# Antibody Fv variants against ribosomal protein mL49

The target is large ribosomal subunit protein mL49 from the Colletotrichum gloeosporioides species complex.

Target sequence: MNCTTLRTAFARPATFLPRSAILPTVRFSSTATPVSKPYLINLTASNSFPVYRDDKAAGSSKRTVIKKIEGDRKALITDVSAALKVPKENFRINPVTQHVEIKGHHTTEIKEFLATTFGNPKIAKTTPTEVKA

Starting Fv, numbered sequentially along each chain: VH: QVQLVQSGAEVKKPGASVKVSCKGSGYTFTSGVIHWVRQAPGQRLEWIGEILVSLGTPKYNQKFKGRVTLTVDISASTAYMELSSLRSEDTAVYYCARAPPDYDVPFADDIWGQGTLVTVSS VL: DVVMTQSPLSLPVTPGEPASISCRSSQSLDSSFYGNLLNWYLQKPGQSPQLLIYGVSNRASGVPDRFSGSGSGTDFTLKISRVEAEDVGVYYCMQTSANSSTFGQGTKVEIK

Structure prediction before any mutation:
Amino acid sequence: MNCTTLRTAFARPATFLPRSAILPTVRFSSTATPVSKPYLINLTASNSFPVYRDDKAAGSSKRTVIKKIEGDRKALITDVSAALKVPKENFRINPVTQHVEIKGHHTTEIKEFLATTFGNPKIAKTTPTEVKA
Amino acid sequence: QVQLVQSGAEVKKPGASVKVSCKGSGYTFTSGVIHWVRQAPGQRLEWIGEILVSLGTPKYNQKFKGRVTLTVDISASTAYMELSSLRSEDTAVYYCARAPPDYDVPFADDIWGQGTLVTVSS
Amino acid sequence: DVVMTQSPLSLPVTPGEPASISCRSSQSLDSSFYGNLLNWYLQKPGQSPQLLIYGVSNRASGVPDRFSGSGSGTDFTLKISRVEAEDVGVYYCMQTSANSSTFGQGTKVEIK
């Protein structure tokens, strides 16, 4: 059973490595890297977050709409709700458009949240490859 | 059982820094925020700031901005508050508290840590 | 910043009698979208604060029904219908918003 002899190859490093040396990969995986976001928001052609005021019923129903969402819309709602202190019952996912709709006017606050979360789209640095000939 | 357990008491000299830890257990740590609040001897509760745990995004009381840093280690279910350039008036009990992850108790601090006494003296 | 002002700051009470604590904000806490985010906490001697009332009027889990909250706009009230010896401590109101949270000065309730 020579399959067990392959285990001696990786056992040798574990035998004499300080536990901190082996644990660096564990500590590295446990460093304060944020949980990867299960959603993203695509920018508009003008390089802006797609967050709009959308008043229904001739302005009697005030709403904010987030468009161009990919991924977990419920996770997005949870994060926006916690950040803005807006209860989750004021959010819905439009079943036709898949946009996230929020009662009230929150365009400024949501854009600030998105800029904090994904970086300000108006400050992105130009790379050499973006200077096309 | 839902609880927040904080690190032990600290004695510091003026000009030093302190880092208080707050470990959550018994709930989904990444849902909602952790608030940090302090209370100097005989004084009112004072809000220091909060951190949205899922994203590590802090908000600060402007009084402390520039001296306080809030962070999280999601894999350890632990939030941290670091306060730098300590002065004697920073002597206080420091609390962490959670705002729950759903709207059973929306945006209210339903669970508090036991408090961490930080004493700043020469 | 929103300033929260409590009155009275000291409230000696006789057991079995009612108590009332006022909390006033420097700005309206009304919101058509999420209501008033106004909470009440009790800090018993030597303990961490504990949640009593959230969202103006909702009792937290395990809080006896002798505690009630009310109010809107800038004026809020915590009432204790019949004070018991275990109710001594410092009561704090707190507003929370997207940008900040602010506590009142506290009201010390004690048995006279």

All structures and binding effects here come from computation rather than measurement.

## CDR-L1 and the heavy-chain loops

Step 1 combines heavy Leu52Phe, heavy Pro101Leu and light Phe33Tyr, and the variant is predicted to lose much of its affinity. Beforehand, heavy Leu52 grazes target Asp79, Ala82, Ala83 and Phe113, heavy Pro101 grazes target Lys88, and light Phe33 rests on target Lys103 and Gly104. The variant cannot be placed reliably, so the cause is unresolved.

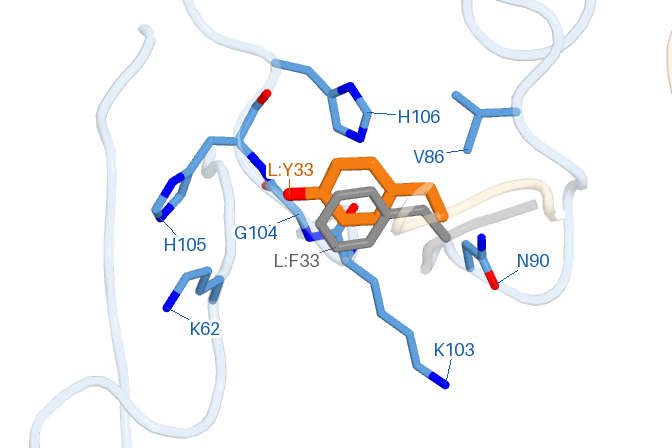
Light Phe33Tyr is overlaid on the earlier pose, with the old side chain gray, the new one orange and target residues, including Asn90 and Lys103, blue. The close-ups each come from a single predicted structure, whose polar contacts are dashed; the text follows the consensus of the predictions, so the two can differ.

In step 2, the variant with heavy Glu50Asp, heavy Ser54Arg and light Ser97Phe is predicted to perform far worse than the starting design. Originally, heavy Glu50 forms a salt bridge with target Lys85, light Ser97 brushes that lysine, and heavy Ser54 hydrogen-bonds to target Asp79. No dependable complex emerges; a shorter acid may reach poorly, and the bulkier residues may not fit.

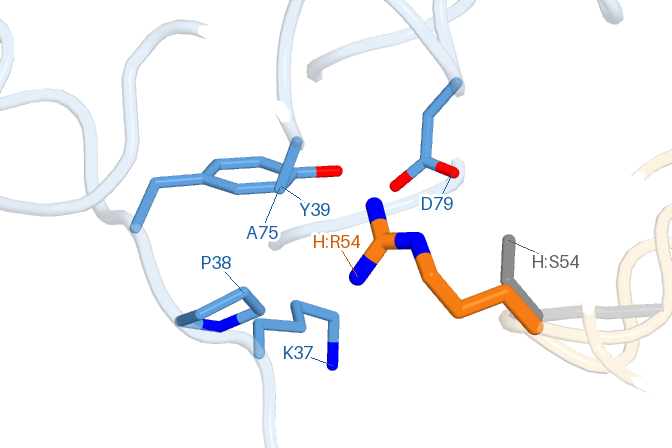
Heavy Ser54Arg is overlaid on the earlier pose near target Lys37, Tyr39 and Asp79.

For step 3, heavy Gly32Arg with light Phe33Leu, the binding prediction is a large loss. Heavy Gly32 lies just against target Ala82, where arginine may lack room, while leucine removes the ring lying on target Lys103 and Gly104. Without a trustworthy model, neither explanation is established.

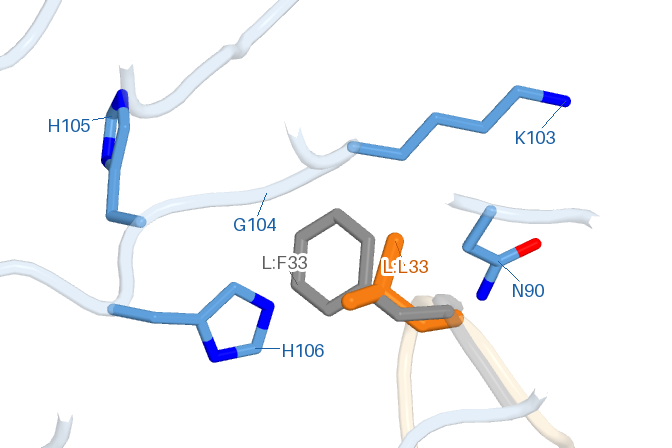
Light Phe33Leu is overlaid on the earlier pose near target Asn90, Lys103 and Gly104.

Step 4 introduces heavy Thr57Ile, light Phe33Trp and light Gly35Asn, and between the start and this variant, the better predicted binder is the variant. Heavy Ile57 meets target Thr116 as threonine did, but with a more hydrophobic surface. Light Trp33 keeps the earlier packing and a backbone hydrogen bond to target Asn90, and its larger ring also reaches target Lys62. Light position 35 makes no lasting contact either way, while heavy Phe107 gains contact with target Ser81. All three replacements are carried forward, with none individually credited.

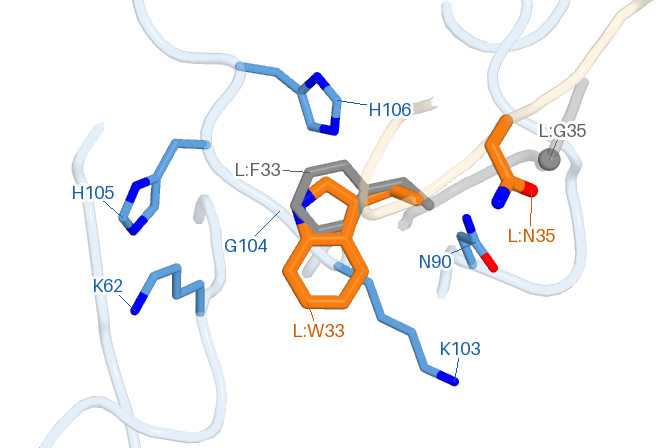
Light Phe33Trp and Gly35Asn are shown with target Lys62, Asn90, Lys103 and Gly104.

## CDR-H3 and the CDR-H2 contacts

In step 5, the heavy Pro100Thr variant gains predicted affinity. Neither residue steadily touches the target, so contacts do not explain the gain. Removing proline's backbone constraint may let CDR-H3 settle more favorably. The replacement is kept.

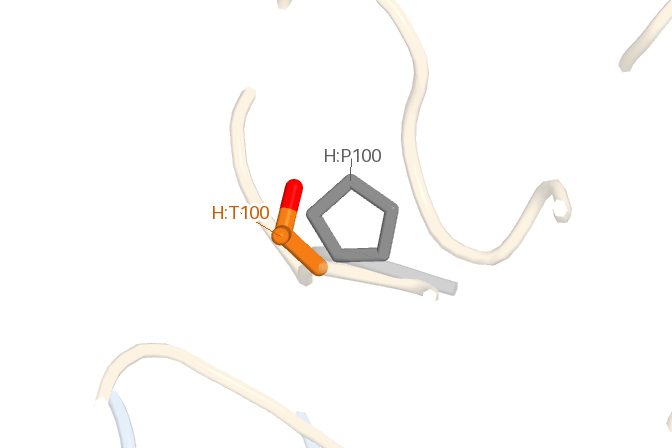
Heavy Pro100Thr is shown with no target residue near enough to draw.

In step 6, the variant with heavy Glu50Arg and Ser54Gly is predicted to perform far worse than the best design so far. Arginine puts a positive charge where glutamate paired with target Lys85, and glycine lacks serine's hydroxyl for bonding to target Asp79. Either could explain why no reliable binding mode is found.

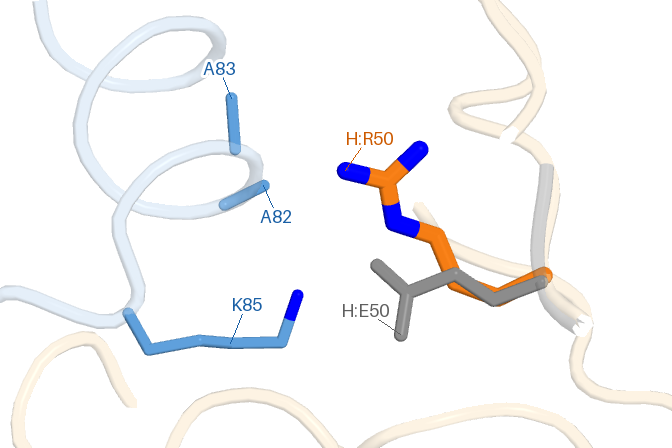
Heavy Glu50Arg is overlaid on the earlier pose near target Ala82, Ala83 and Lys85.

For step 7, heavy Val33Met with heavy Leu55Ile, the computed result is a large loss of binding. Methionine rests against target Ala82 and Lys85, where valine only grazed Ala82. Heavy Leu55 nestles among target Lys37, Asp79, Phe113 and Thr117, whereas isoleucine retains only Lys37 and Phe113. Branching nearer the backbone may suit this site poorly, or methionine may disturb its neighbors. New contacts from heavy Leu52 to target Ala83 and from light Ser97 to target Lys85 do not compensate.

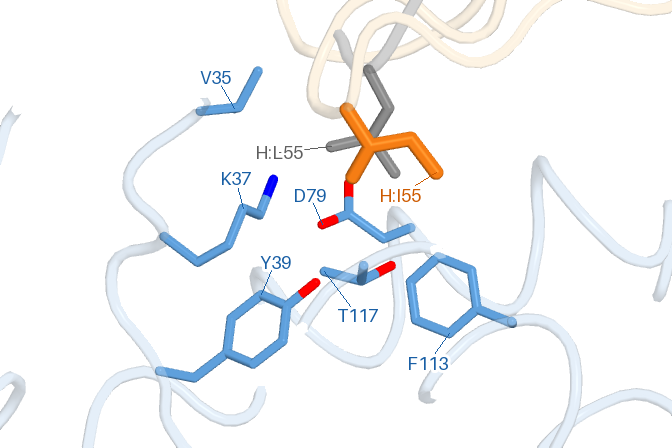
Heavy Leu55Ile is shown with target Lys37, Asp79, Phe113 and Thr117.

Step 8 pairs heavy Lys59Tyr with heavy Tyr103Arg, and the better predicted binder is, by a wide margin, the best design so far. Heavy Lys59 hydrogen-bonds to the backbone of target Ala83, despite the like charge of target Lys85 nearby; tyrosine makes no stable contact. Heavy Arg103 still touches target Glu89 but loses tyrosine's hydrogen bond to that residue's backbone and its packing against target Lys88. These losses plausibly outweigh any relief of repulsion.

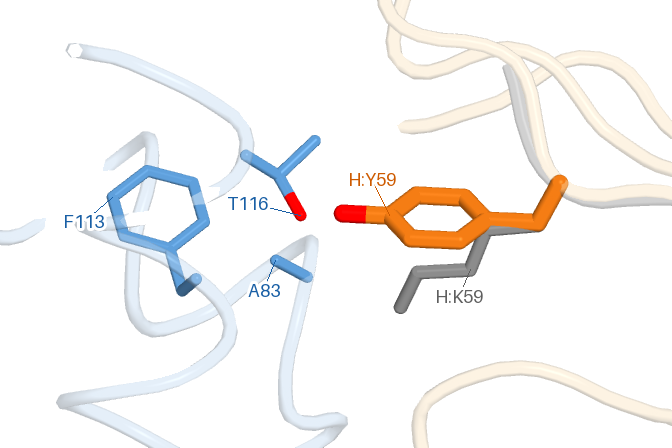
Heavy Lys59Tyr is shown near target Ala83, Phe113 and Thr116, with the old binder overlaid on the new pose.

## Light position 33 and CDR-H3

In step 9, the variant with heavy Pro101Ser and light Trp33Tyr roughly keeps its predicted affinity. Heavy Pro101 sits against target Ser81, Ala82 and Lys88, which serine only skims. The pose shifts, and light position 33 exchanges target Asn90, Gly104 and His106 for Glu109, suggesting that its earlier contacts are replaceable. Neither replacement is kept.

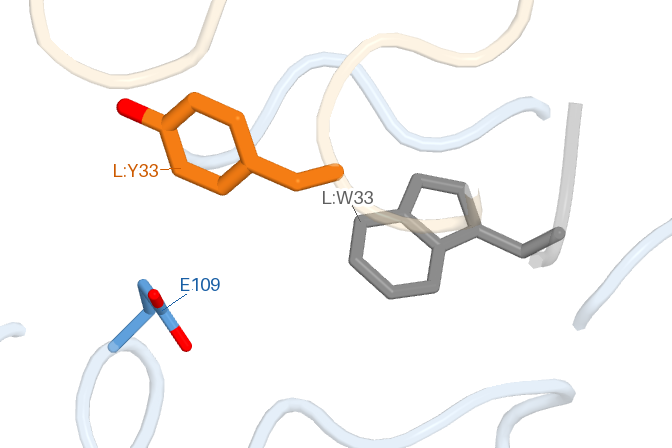
Light Trp33Tyr is shown near target Glu109, with the old binder overlaid on the new pose.

In step 10, the variant with heavy Asp109Leu and light Trp33Phe is predicted to outperform the best design so far. The binder shifts, light Phe33 gives up tryptophan's contacts and merely brushes target Glu109, and light Thr96 loses its packing against target Lys85. Heavy position 109 has no persistent contact before or after. The contacts do not account for the gain, although removing a charge might alter the conformation of CDR-H3. Both replacements are carried forward.

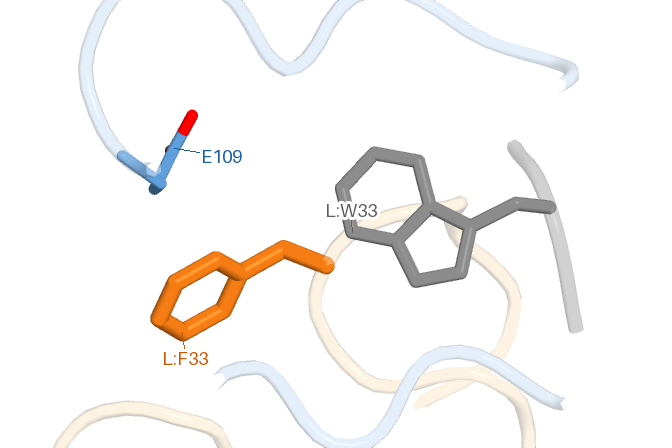
Light Trp33Phe is shown near target Glu109, with the old binder overlaid on the new pose.

## Heavy-chain packing against the target helices

For step 11, heavy Leu52Phe with heavy Phe107Tyr, the binding prediction is a large loss. Heavy Phe107 covers target Ser81, Lys85, Val86 and Pro87, where an added hydroxyl could be hard to bury. A ring at heavy position 52 could instead crowd target Ala82 and Ala83. As in step 1, which shares Leu52Phe, no convincing complex results, but neither step isolates that replacement.

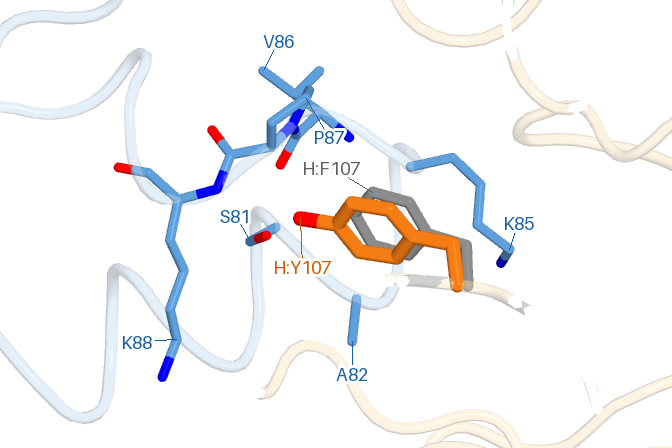
Heavy Phe107Tyr is overlaid on the earlier pose near target Ser81, Lys85, Val86 and Pro87.

Step 12 combines heavy Val33Tyr, Leu55Ile and Ile57Thr, and the prediction strongly prefers the best design so far to this variant. Tyrosine adds bulk beside target Ala82, isoleucine repeats a replacement from step 7, and threonine reduces the hydrophobic surface facing target Thr116 and Thr117. The variant's placement is too uncertain to show which matters.

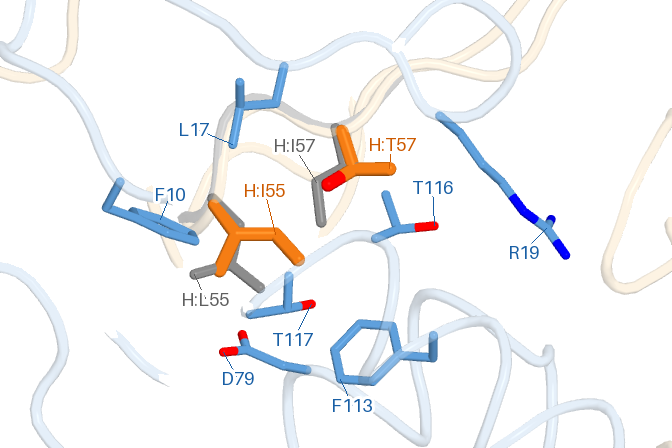
Heavy Leu55Ile and Ile57Thr are overlaid on the earlier pose near target Asp79, Phe113, Thr116 and Thr117.

In step 13, the variant with heavy Gly32Pro and Pro58Leu loses predicted affinity. Heavy position 32 loses its faint contact with target Ala82, while heavy position 58, previously out of contact, grazes target Val26. The pose shifts: heavy Ser54 loses its bond to target Asp79, and heavy Leu55 leaves target Lys37 and Thr117. New hydrogen bonds from light Asn35 and Thr96 to target Asn90 and Lys85, respectively, apparently fail to offset this loosening of CDR-H2.

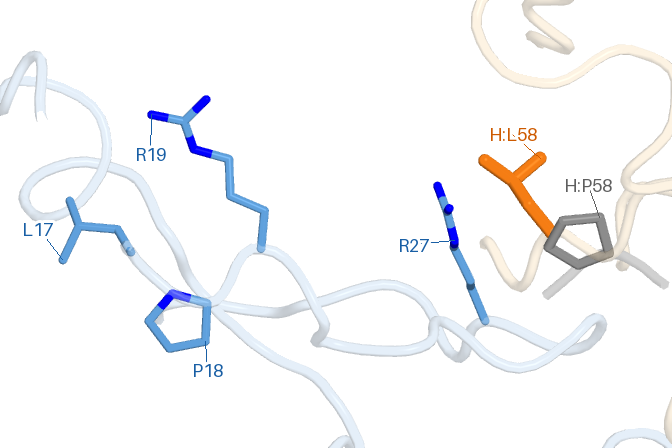
Heavy Pro58Leu is shown with target Leu17, Pro18, Arg19 and Arg27.

In step 14, the heavy Gly56Tyr variant is predicted to perform worse than the best design so far. Glycine makes no steady contact, whereas tyrosine reaches target Val35. Light Phe33 also settles onto target Glu109, but heavy Pro101 loses its packing against target Ser81. Glycine's backbone freedom may be worth more to this loop than the added contacts.

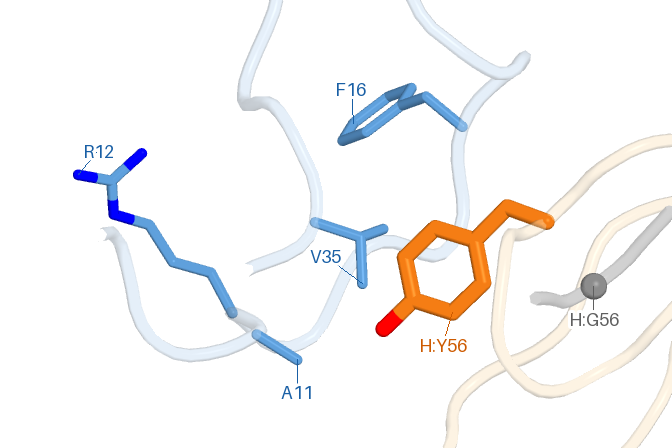
Heavy Gly56Tyr is shown with target Ala11, Arg12, Phe16 and Val35.

For step 15, heavy Leu55Tyr, the computed result is a large loss of binding. Leucine fits among target Lys37, Asp79, Phe113 and Thr117, while the tyrosine variant finds no well-defined position. Together with the isoleucine variants, this suggests that the site selects for leucine's shape as well as its hydrophobicity.

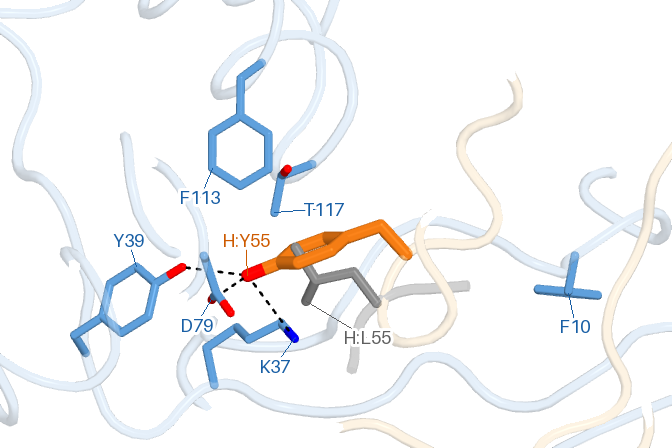
Heavy Leu55Tyr is shown with target Lys37, Tyr39, Asp79, Phe113 and Thr117.

## The whole interface

The best design overall comes from step 10 and is predicted to bind far better than the start. It carries heavy Thr57Ile, Pro100Thr and Asp109Leu and light Gly35Asn, with light position 33 back at phenylalanine.

Final Fv: VH: QVQLVQSGAEVKKPGASVKVSCKGSGYTFTSGVIHWVRQAPGQRLEWIGEILVSLGIPKYNQKFKGRVTLTVDISASTAYMELSSLRSEDTAVYYCARATPDYDVPFALDIWGQGTLVTVSS VL: DVVMTQSPLSLPVTPGEPASISCRSSQSLDSSFYNNLLNWYLQKPGQSPQLLIYGVSNRASGVPDRFSGSGSGTDFTLKISRVEAEDVGVYYCMQTSANSSTFGQGTKVEIK

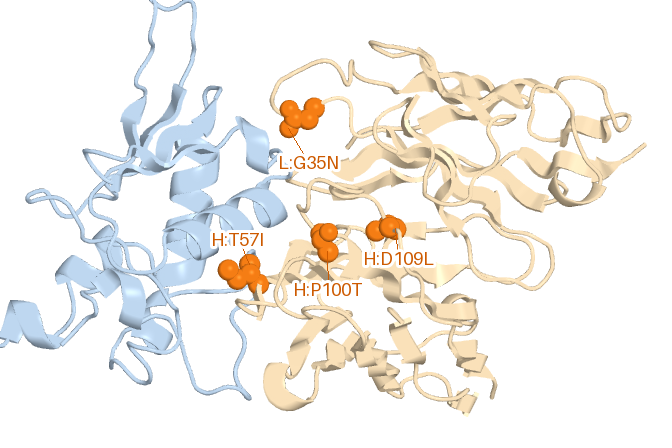
The final complex shows the target in pale blue, the binder in pale orange and side chains differing from the start as orange spheres.

The predictions favor acidic partners for the target's lysines: heavy Glu50 for Lys85 and heavy Asp102 for Lys88. They also favor retaining hydrogen bonds from the small heavy Ser54 to target Asp79 and from heavy Lys59 to the backbone of target Ala83.

The preferred packing uses leucine at heavy 55 beside target Phe113, isoleucine at heavy 57 against target Thr116 and Thr117, and phenylalanine at heavy 107 over target Lys85 to Pro87. Heavy Pro101, light Leu37 and light Ala98 add nonpolar contacts. Light position 33 accepts several aromatic residues, and gains accompany threonine at heavy 100 and leucine at heavy 109, both outside direct contact.

The predictions disfavor tyrosine at heavy 55 or 56. From combined replacements only, they also argue against added bulk at heavy 32, 33 and 52, near target Ala82, and against disturbing the polar contacts of heavy 50, 54 and 59.